# Designing a minibinder against a Streptomyces LuxR-family regulator

The target is a LuxR C-terminal-related transcriptional regulator from an unclassified Streptomyces, possibly just one domain of it: MTSQTTALMTDRARVIIEHLARGDLRKETARILGIAESSLYREIATTCRKLDIPVRTAAAVNTALSKQLITLPPGEPVDLTKAQIDVLRLIAAGRGTSEIAAMYGIAPDTVRYHVGRIRKALGARHRAHAVALGWQRGILGPSEKPPSSSAPAAPPAG

The starting design is a 63-residue minibinder: MSILKFLIDIIEFFSPEELREAVDDYLEEEFEESNPGLSYAEFKELHASEIRMVFAKFEKNNA

The two are predicted to dock like this:
Amino acid sequence: MTSQTTALMTDRARVIIEHLARGDLRKETARILGIAESSLYREIATTCRKLDIPVRTAAAVNTALSKQLITLPPGEPVDLTKAQIDVLRLIAAGRGTSEIAAMYGIAPDTVRYHVGRIRKALGARHRAHAVALGWQRGILGPSEKPPSSSAPAAPPAG
Amino acid sequence: MSILKFLIDIIEFFSPEELREAVDDYLEEEFEESNPGLSYAEFKELHASEIRMVFAKFEKNNA
């Protein structure tokens, strides 16, 4: 085990990110650690700023895994479509719903629908958990290609 | 939990450019985690007065 993890993030930030990567919600993680949710947010935001990534939990989890600041055991493969993988990569890069919608020229609610389908396919409780499961199941990795320009399909009329 | 309390607790952490993004990110994450049975637009409207108070507080702090 290397001793470099503390130099890149605090022990508290690492523990928070591990909880989120395992699927615990922000409120659950804060309760488990005995801290306010605002303190949890500050730790994540400080870590993201130090790593020069967007201040989002999904980006924090992705970067922590890619830099081996946290590790997760491998999981069973799951099939996602090419479009679903592309959306998951954008989430992992810290893109928000509005950004993804603008990149594809689609409504933000359409993005939320597809994120919901990705989360269901992975068994993810939230976006950061979906990113972690993507790493565990070999969908995400250190060598990521740029996202495809193909837009995801529109959801059924609701 | 009150979105107002959370955002006010961390308001000084943001620059003006960051505040809008932070509010949007928190609302999106809260919507996703709470799964409230509303559309996102309805969820934002439910919290509209709290969101206005956060921005008003930020402007006062930066006056």

The target site is rich in arginine. Binder helix 1 lies along a target helix carrying E37, S38, Y41, R42, A45 and R49. The acidic binder helix 2 faces target R26, R56, T57, R112, R119 and R127. Every structure and binding change here is a computed prediction, and none has been observed experimentally.

## The first loop and the middle of helix 2

Q: Does F14R, in the loop after binder helix 1, reduce binding to the target?

A: No, predicted binding holds. The phenylalanine rests against target Y41, whereas the arginine sits near the like charge of target R49. The binder settles differently, bringing its I3 to target Y41 and its I11 to target A45, which may compensate. The starting design stays.

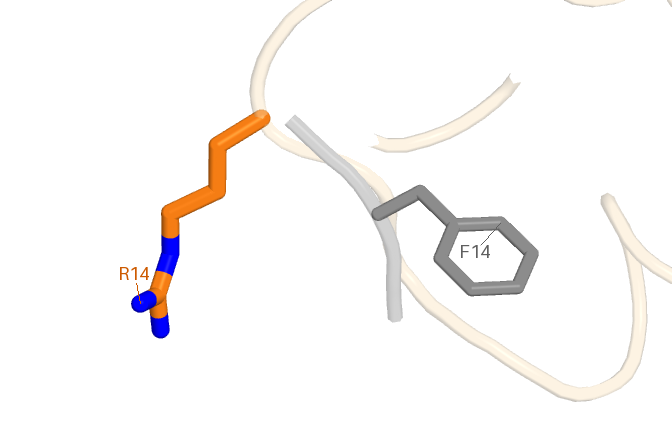
F14R, with the old binder laid onto the new pose, has no target residue near enough to draw; close-ups show old side chains in gray, new ones in orange and target residues in blue. In every panel, a dashed line is a polar contact in that particular model; the discussion ignores those that don't recur across predictions.

Q: If the E28W variant were built, would it beat the best design so far?

A: Probably not; they are predicted to be even. In helix 2, binder E28 forms salt bridges with target R112 and R127 and a hydrogen bond to T97. Tryptophan just leans on R112, but the binder repositions and its E12 pairs with target R42, perhaps offsetting the loss. The edit is not kept.

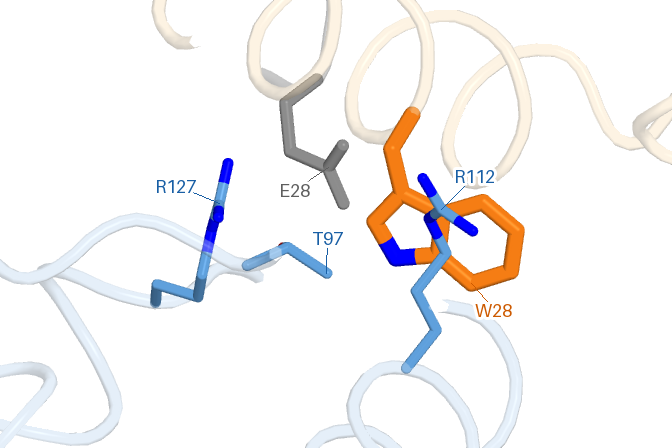
E28W with target T97, R112 and R127.

Q: Would you expect E28K to help the binder engage the target?

A: No, it is predicted to hinder engagement. Lysine gives up the same bonds and finds no lasting partner. Since neutral tryptophan is tolerated, the likely problem is a positive charge among target arginines. The starting design stays.

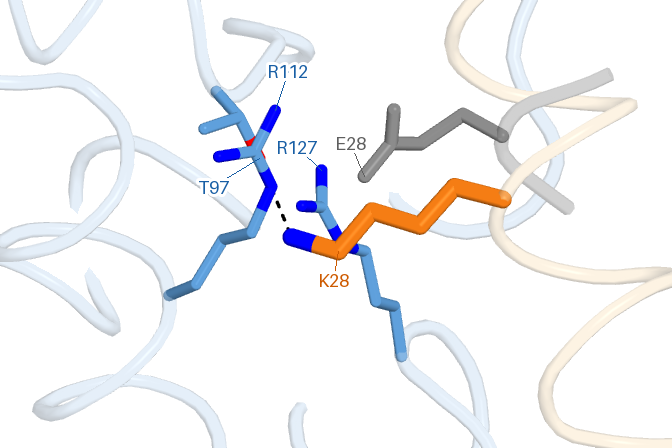
E28K with target T97, R112 and R127.

## Helix 1 and its neighbours

Q: Does F13R, at the end of binder helix 1, weaken binding?

A: Yes, predicted binding drops. Binder F13 lies against target A45 and R49, and its backbone hydrogen-bonds to R49. Arginine loses all this and only grazes target R42. Charge repulsion is again a plausible cause, and the edit is dropped.

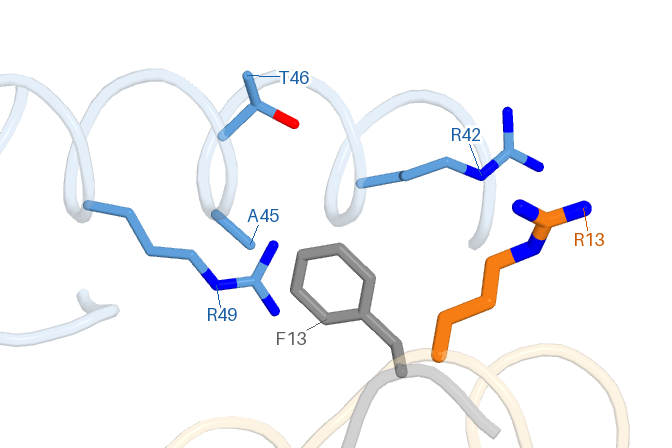
F13R with target R42, A45, T46 and R49.

Q: Suppose the F13D variant were made. Would it outdo the best design so far?

A: Probably not; the prediction is a tie. Aspartate loses the ring's packing but keeps the backbone bond to target R49 and adds a salt bridge to target R42. A complementary charge can apparently stand in for the ring. With no gain, F13 stays.

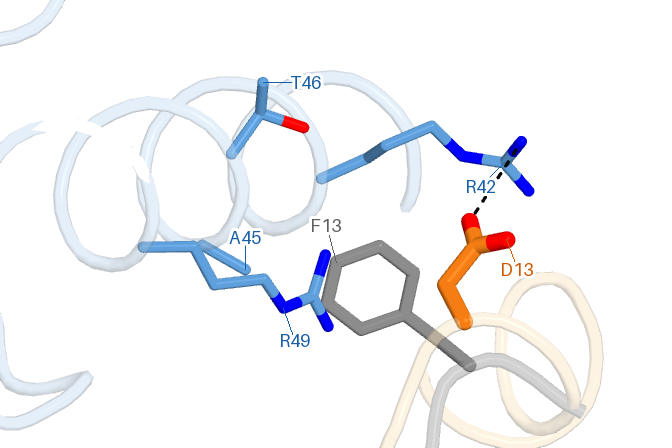
F13D with target R42, A45, T46 and R49.

Q: Should F6Y, earlier in helix 1, help engagement?

A: No, predicted engagement seems unaffected. Binder F6 nestles against target E37, S38 and Y41. Tyrosine adds a hydrogen bond to E37 but leaves Y41, which binder L7 and Y26 now touch. The exchange looks balanced and is not carried forward.

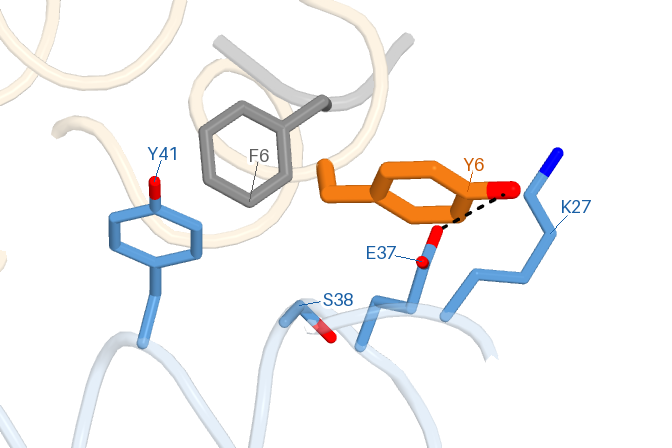
F6Y with target K27, E37, S38 and Y41.

Q: Do F6V in helix 1 and A22Y in helix 2 together reduce binding?

A: No, modelled binding holds. The smaller valine still reaches target E37, S38 and Y41. Binder A22 only brushes target Y41, while tyrosine lies against both Y41 and V55. One edit could be masking the other, and neither is kept.

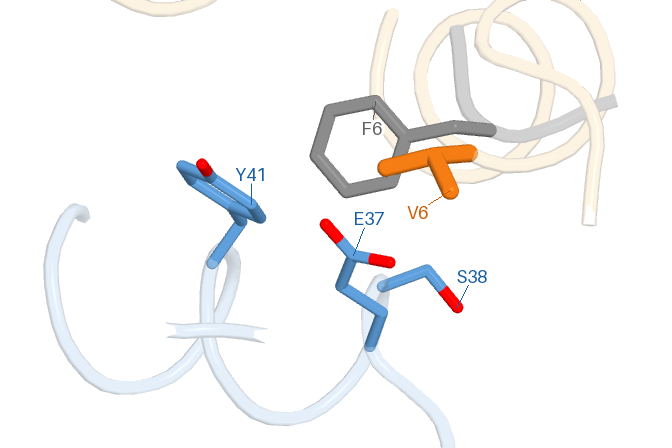
F6V with target E37, S38 and Y41.

## Along helix 2

Q: Assuming the E33G variant were built, would it bind better than the best design so far?

A: Most likely, yes, by the prediction. Binder E33 touches target L25 and forms a salt bridge with target R26, whereas glycine hardly meets the target. Those local losses cannot explain the gain. Removing the side chain may let helix 2 seat differently, since binder E18 now reaches target V55 and binder E21 reaches target P54 and V55. E33G is carried forward.

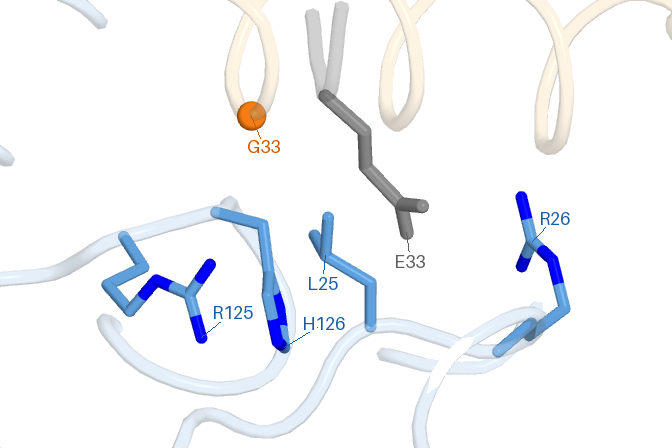
E33G with target L25, R26, R125 and H126.

Q: Would you expect D25L to improve engagement?

A: No, it is predicted to hinder engagement severely. Binder D25 now forms a salt bridge with target R26, lies against R56 and hydrogen-bonds to T57, including its backbone. Leucine is similar in size but cannot make these side-chain bonds, and it only skims target V55 and R56. This spot appears to need a hydrogen-bond acceptor, so D25 stays.

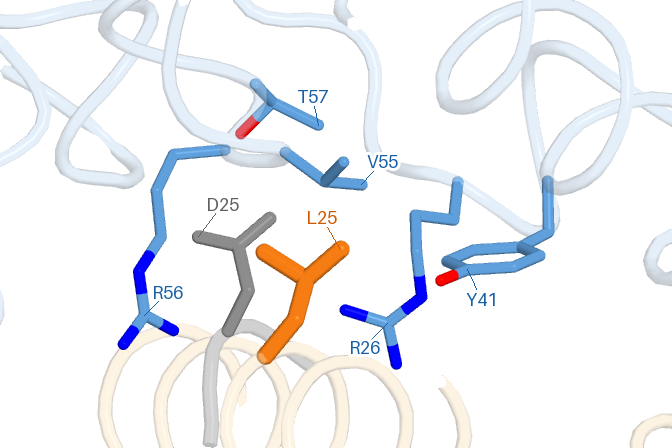
D25L with target R26, Y41, V55, R56 and T57.

Q: Does combining F14Y in the loop with E29Q in helix 2 reduce binding?

A: Yes, it reduces predicted binding. Tyrosine turns a faint contact with target A45 into a firmer one. Glutamine keeps target H126 but loses glutamate's contact with target L25 and its bonds to target R26. That loss may matter, but neither edit is tested alone. Both are dropped.

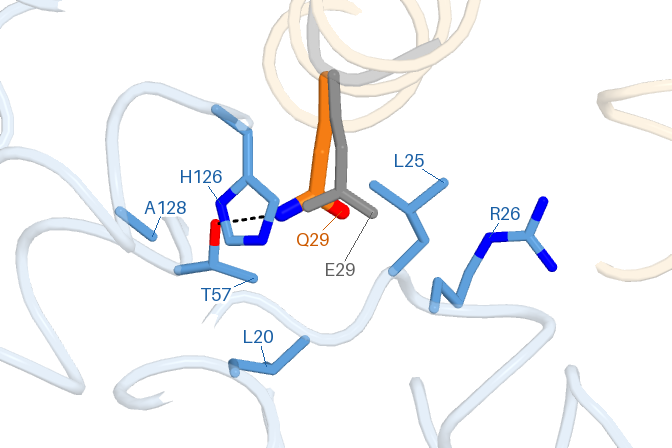
E29Q with target L20, L25, R26, T57, H126 and A128.

Q: Would a variant with E21N and E29M beat the best design so far?

A: Most likely, yes; predicted binding improves. Binder position 21 moves from target P54 and the V55 backbone to a hydrogen bond with R56. Methionine at binder position 29 gives up the salt bridge to target R26 and settles against target T57, H126 and A128, a patch that plausibly suits a flexible nonpolar chain. That bridge is evidently dispensable in this combination. Both edits are carried forward, though their shares of the gain are unknown.

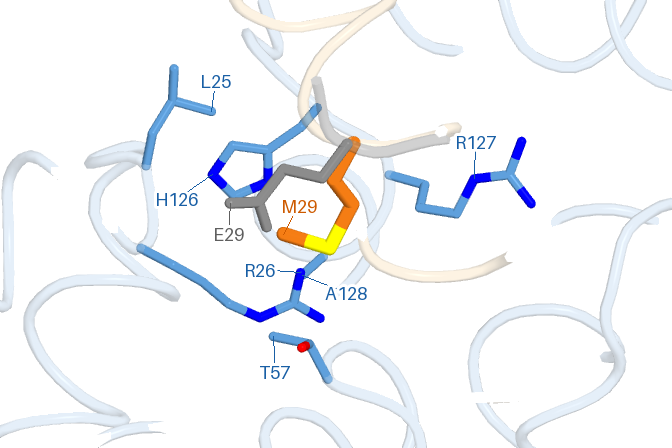
E29M with target L25, R26, T57, H126, R127 and A128.

Q: Should E18Q, near the start of helix 2, help the binder engage?

A: No, computed engagement is about the same. Binder E18 forms a salt bridge with target R49 and touches V55. Glutamine leaves V55 but still hydrogen-bonds to R49, which may be enough. The edit is not kept.

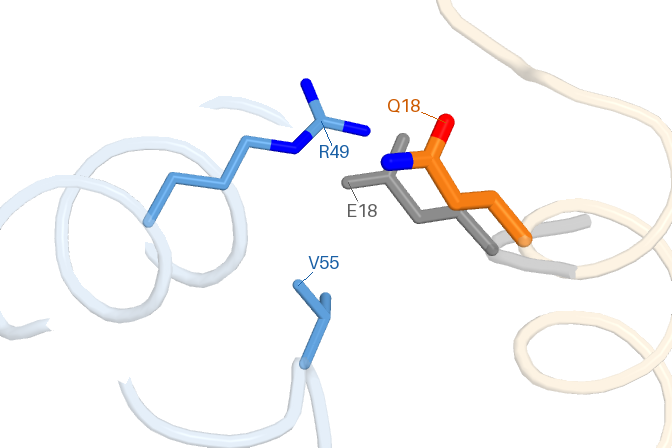
E18Q with target R49 and V55.

## Across both helices

Q: Do F13L in helix 1 and E30V in helix 2 weaken binding?

A: Yes, modelled binding falls. Binder F13 spans target R42, A45 and R49. Leucine keeps the backbone bond to R49 but rests only against R42, without aspartate's compensating charge. Binder E30 scarcely reaches target L25, and valine has no stable contact. Lost coverage at position 13 is a plausible but unisolated cause, and both edits are dropped.

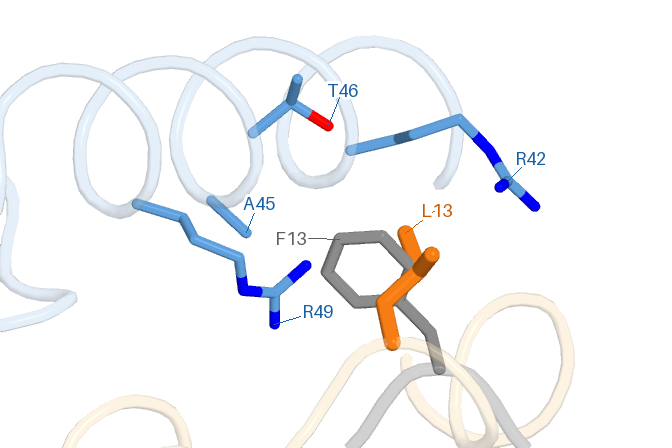
F13L with target R42, A45, T46 and R49.

Q: If the D24E variant were made, would it surpass the best design so far?

A: Probably not; they are expected to be even. In helix 2, binder D24 only grazes target R56. The longer glutamate forms a salt bridge with it and hydrogen-bonds to target S98. The added bonds bring no clear gain, perhaps because they must compete with water. D24 stays.

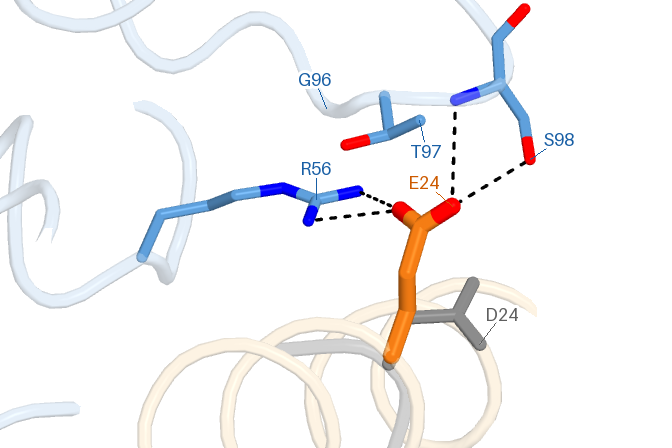
D24E with target R56, G96, T97 and S98.

Q: Would you expect E28S to strengthen engagement?

A: No, predicted engagement seems unchanged. Serine loses the bonds to target T97, R112 and R127, though binder D24 picks up a salt bridge to target R56. Together with the tryptophan and lysine variants, this suggests that position 28 can lose its negative charge but should not turn positive. E28 stays.

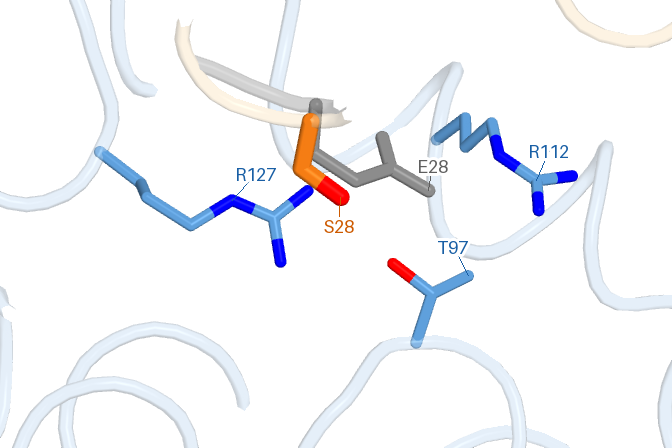
E28S with target T97, R112 and R127.

Q: Do D25E and E32D, both in helix 2, reduce binding?

A: Yes, predicted binding is weaker, although both charges are preserved. Binder E25 keeps the bonds to target R26 and T57 but loses contact with R56. The shorter binder D32 pairs with target R119 and loses glutamate's hold on H126 and R127. Binder M29 also slips off target T57 and A128. Side-chain length seems to matter at one or both positions, and neither edit is kept.

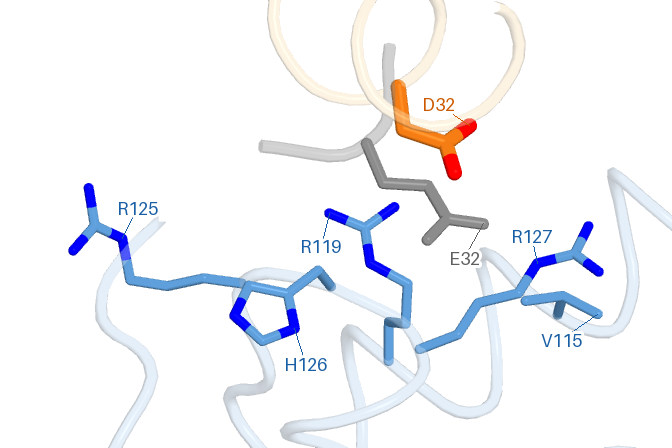
E32D with target V115, R119, R125, H126 and R127.

Q: Assuming the Y26T variant were built, would it beat the best design so far?

A: Most likely, yes, according to the prediction. In helix 2, binder Y26 lies against target R26 and hydrogen-bonds to target E37, while threonine makes only glancing contacts. The benefit may come from freed space: binder I3 and F6 now reach target R26, and binder L7 meets target Y41. Binder D25 loses its salt bridge to target R26, which suggests its other contacts matter more. Y26T is carried forward.

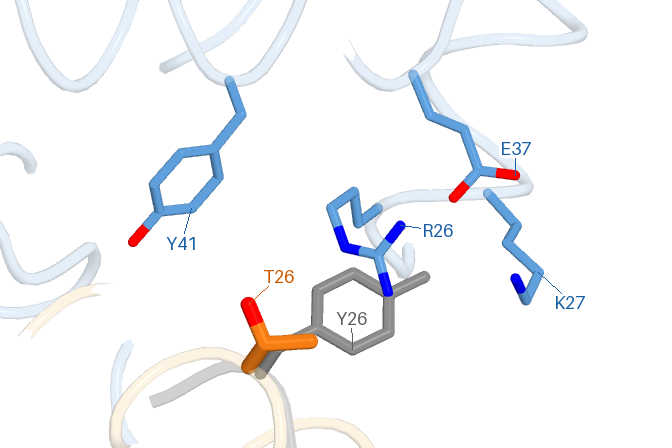
Y26T with target R26, K27, E37 and Y41.

Q: Should F13H in helix 1 and N21D in helix 2 help engagement?

A: No, modelled engagement seems unaffected. Histidine stays against target R42 and R49, loses A45 and hydrogen-bonds to T46 and R49. Aspartate swaps asparagine's hydrogen bond to target R56 for a salt bridge. Both look like equivalent ways of meeting the same surface, though opposing effects could cancel. Neither is kept.

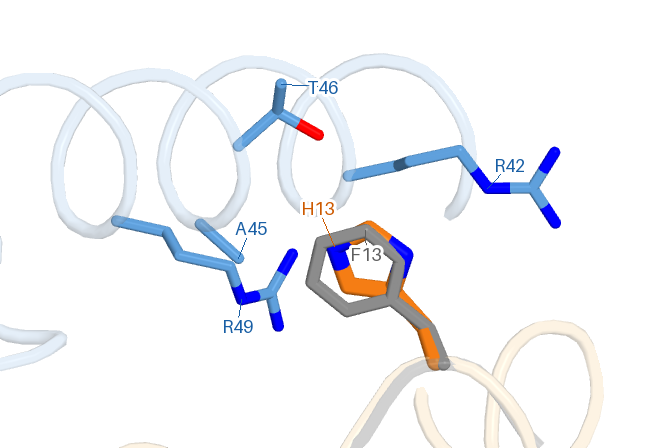
F13H with target R42, A45, T46 and R49.

## The whole interface

The best design overall carries E21N, Y26T, E29M and E33G: MSILKFLIDIIEFFSPEELRNAVDDTLEMEFEGSNPGLSYAEFKELHASEIRMVFAKFEKNNA

It is predicted to bind far better than the starting design, and its interface is modelled with confidence.

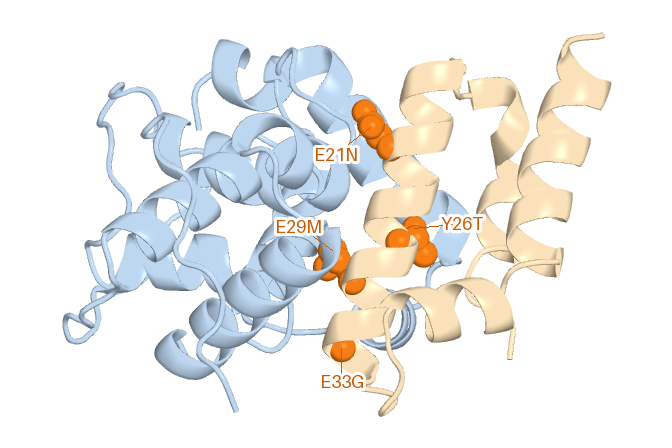
The final complex, with the target in pale blue, the binder in pale orange and side chains that differ from the start as orange spheres.

What does this target want? The predictions favor a nonpolar face, made of binder F6, L7, I10 and F13, along the target helix from E37 to R49. Phenylalanine suits binder position 13, although aspartate is tolerated, as is histidine alongside N21D.

On binder helix 2, they favor a short hydrogen-bond acceptor, aspartate, at position 25 beside target T57, and keeping E32, which reaches target H126 and R127. They also favor the pairing of binder N21, against target R56, with binder M29, against target T57, H126 and A128. Small residues do better at binder positions 26 and 33, probably because they leave room for other contacts.

The predictions argue against positive charge at binder positions 13 and 28, against leucine in place of D25, and against changing the lengths of D25 and E32 together. Even on this arginine-rich surface, they favor a good fit over simply adding salt bridges.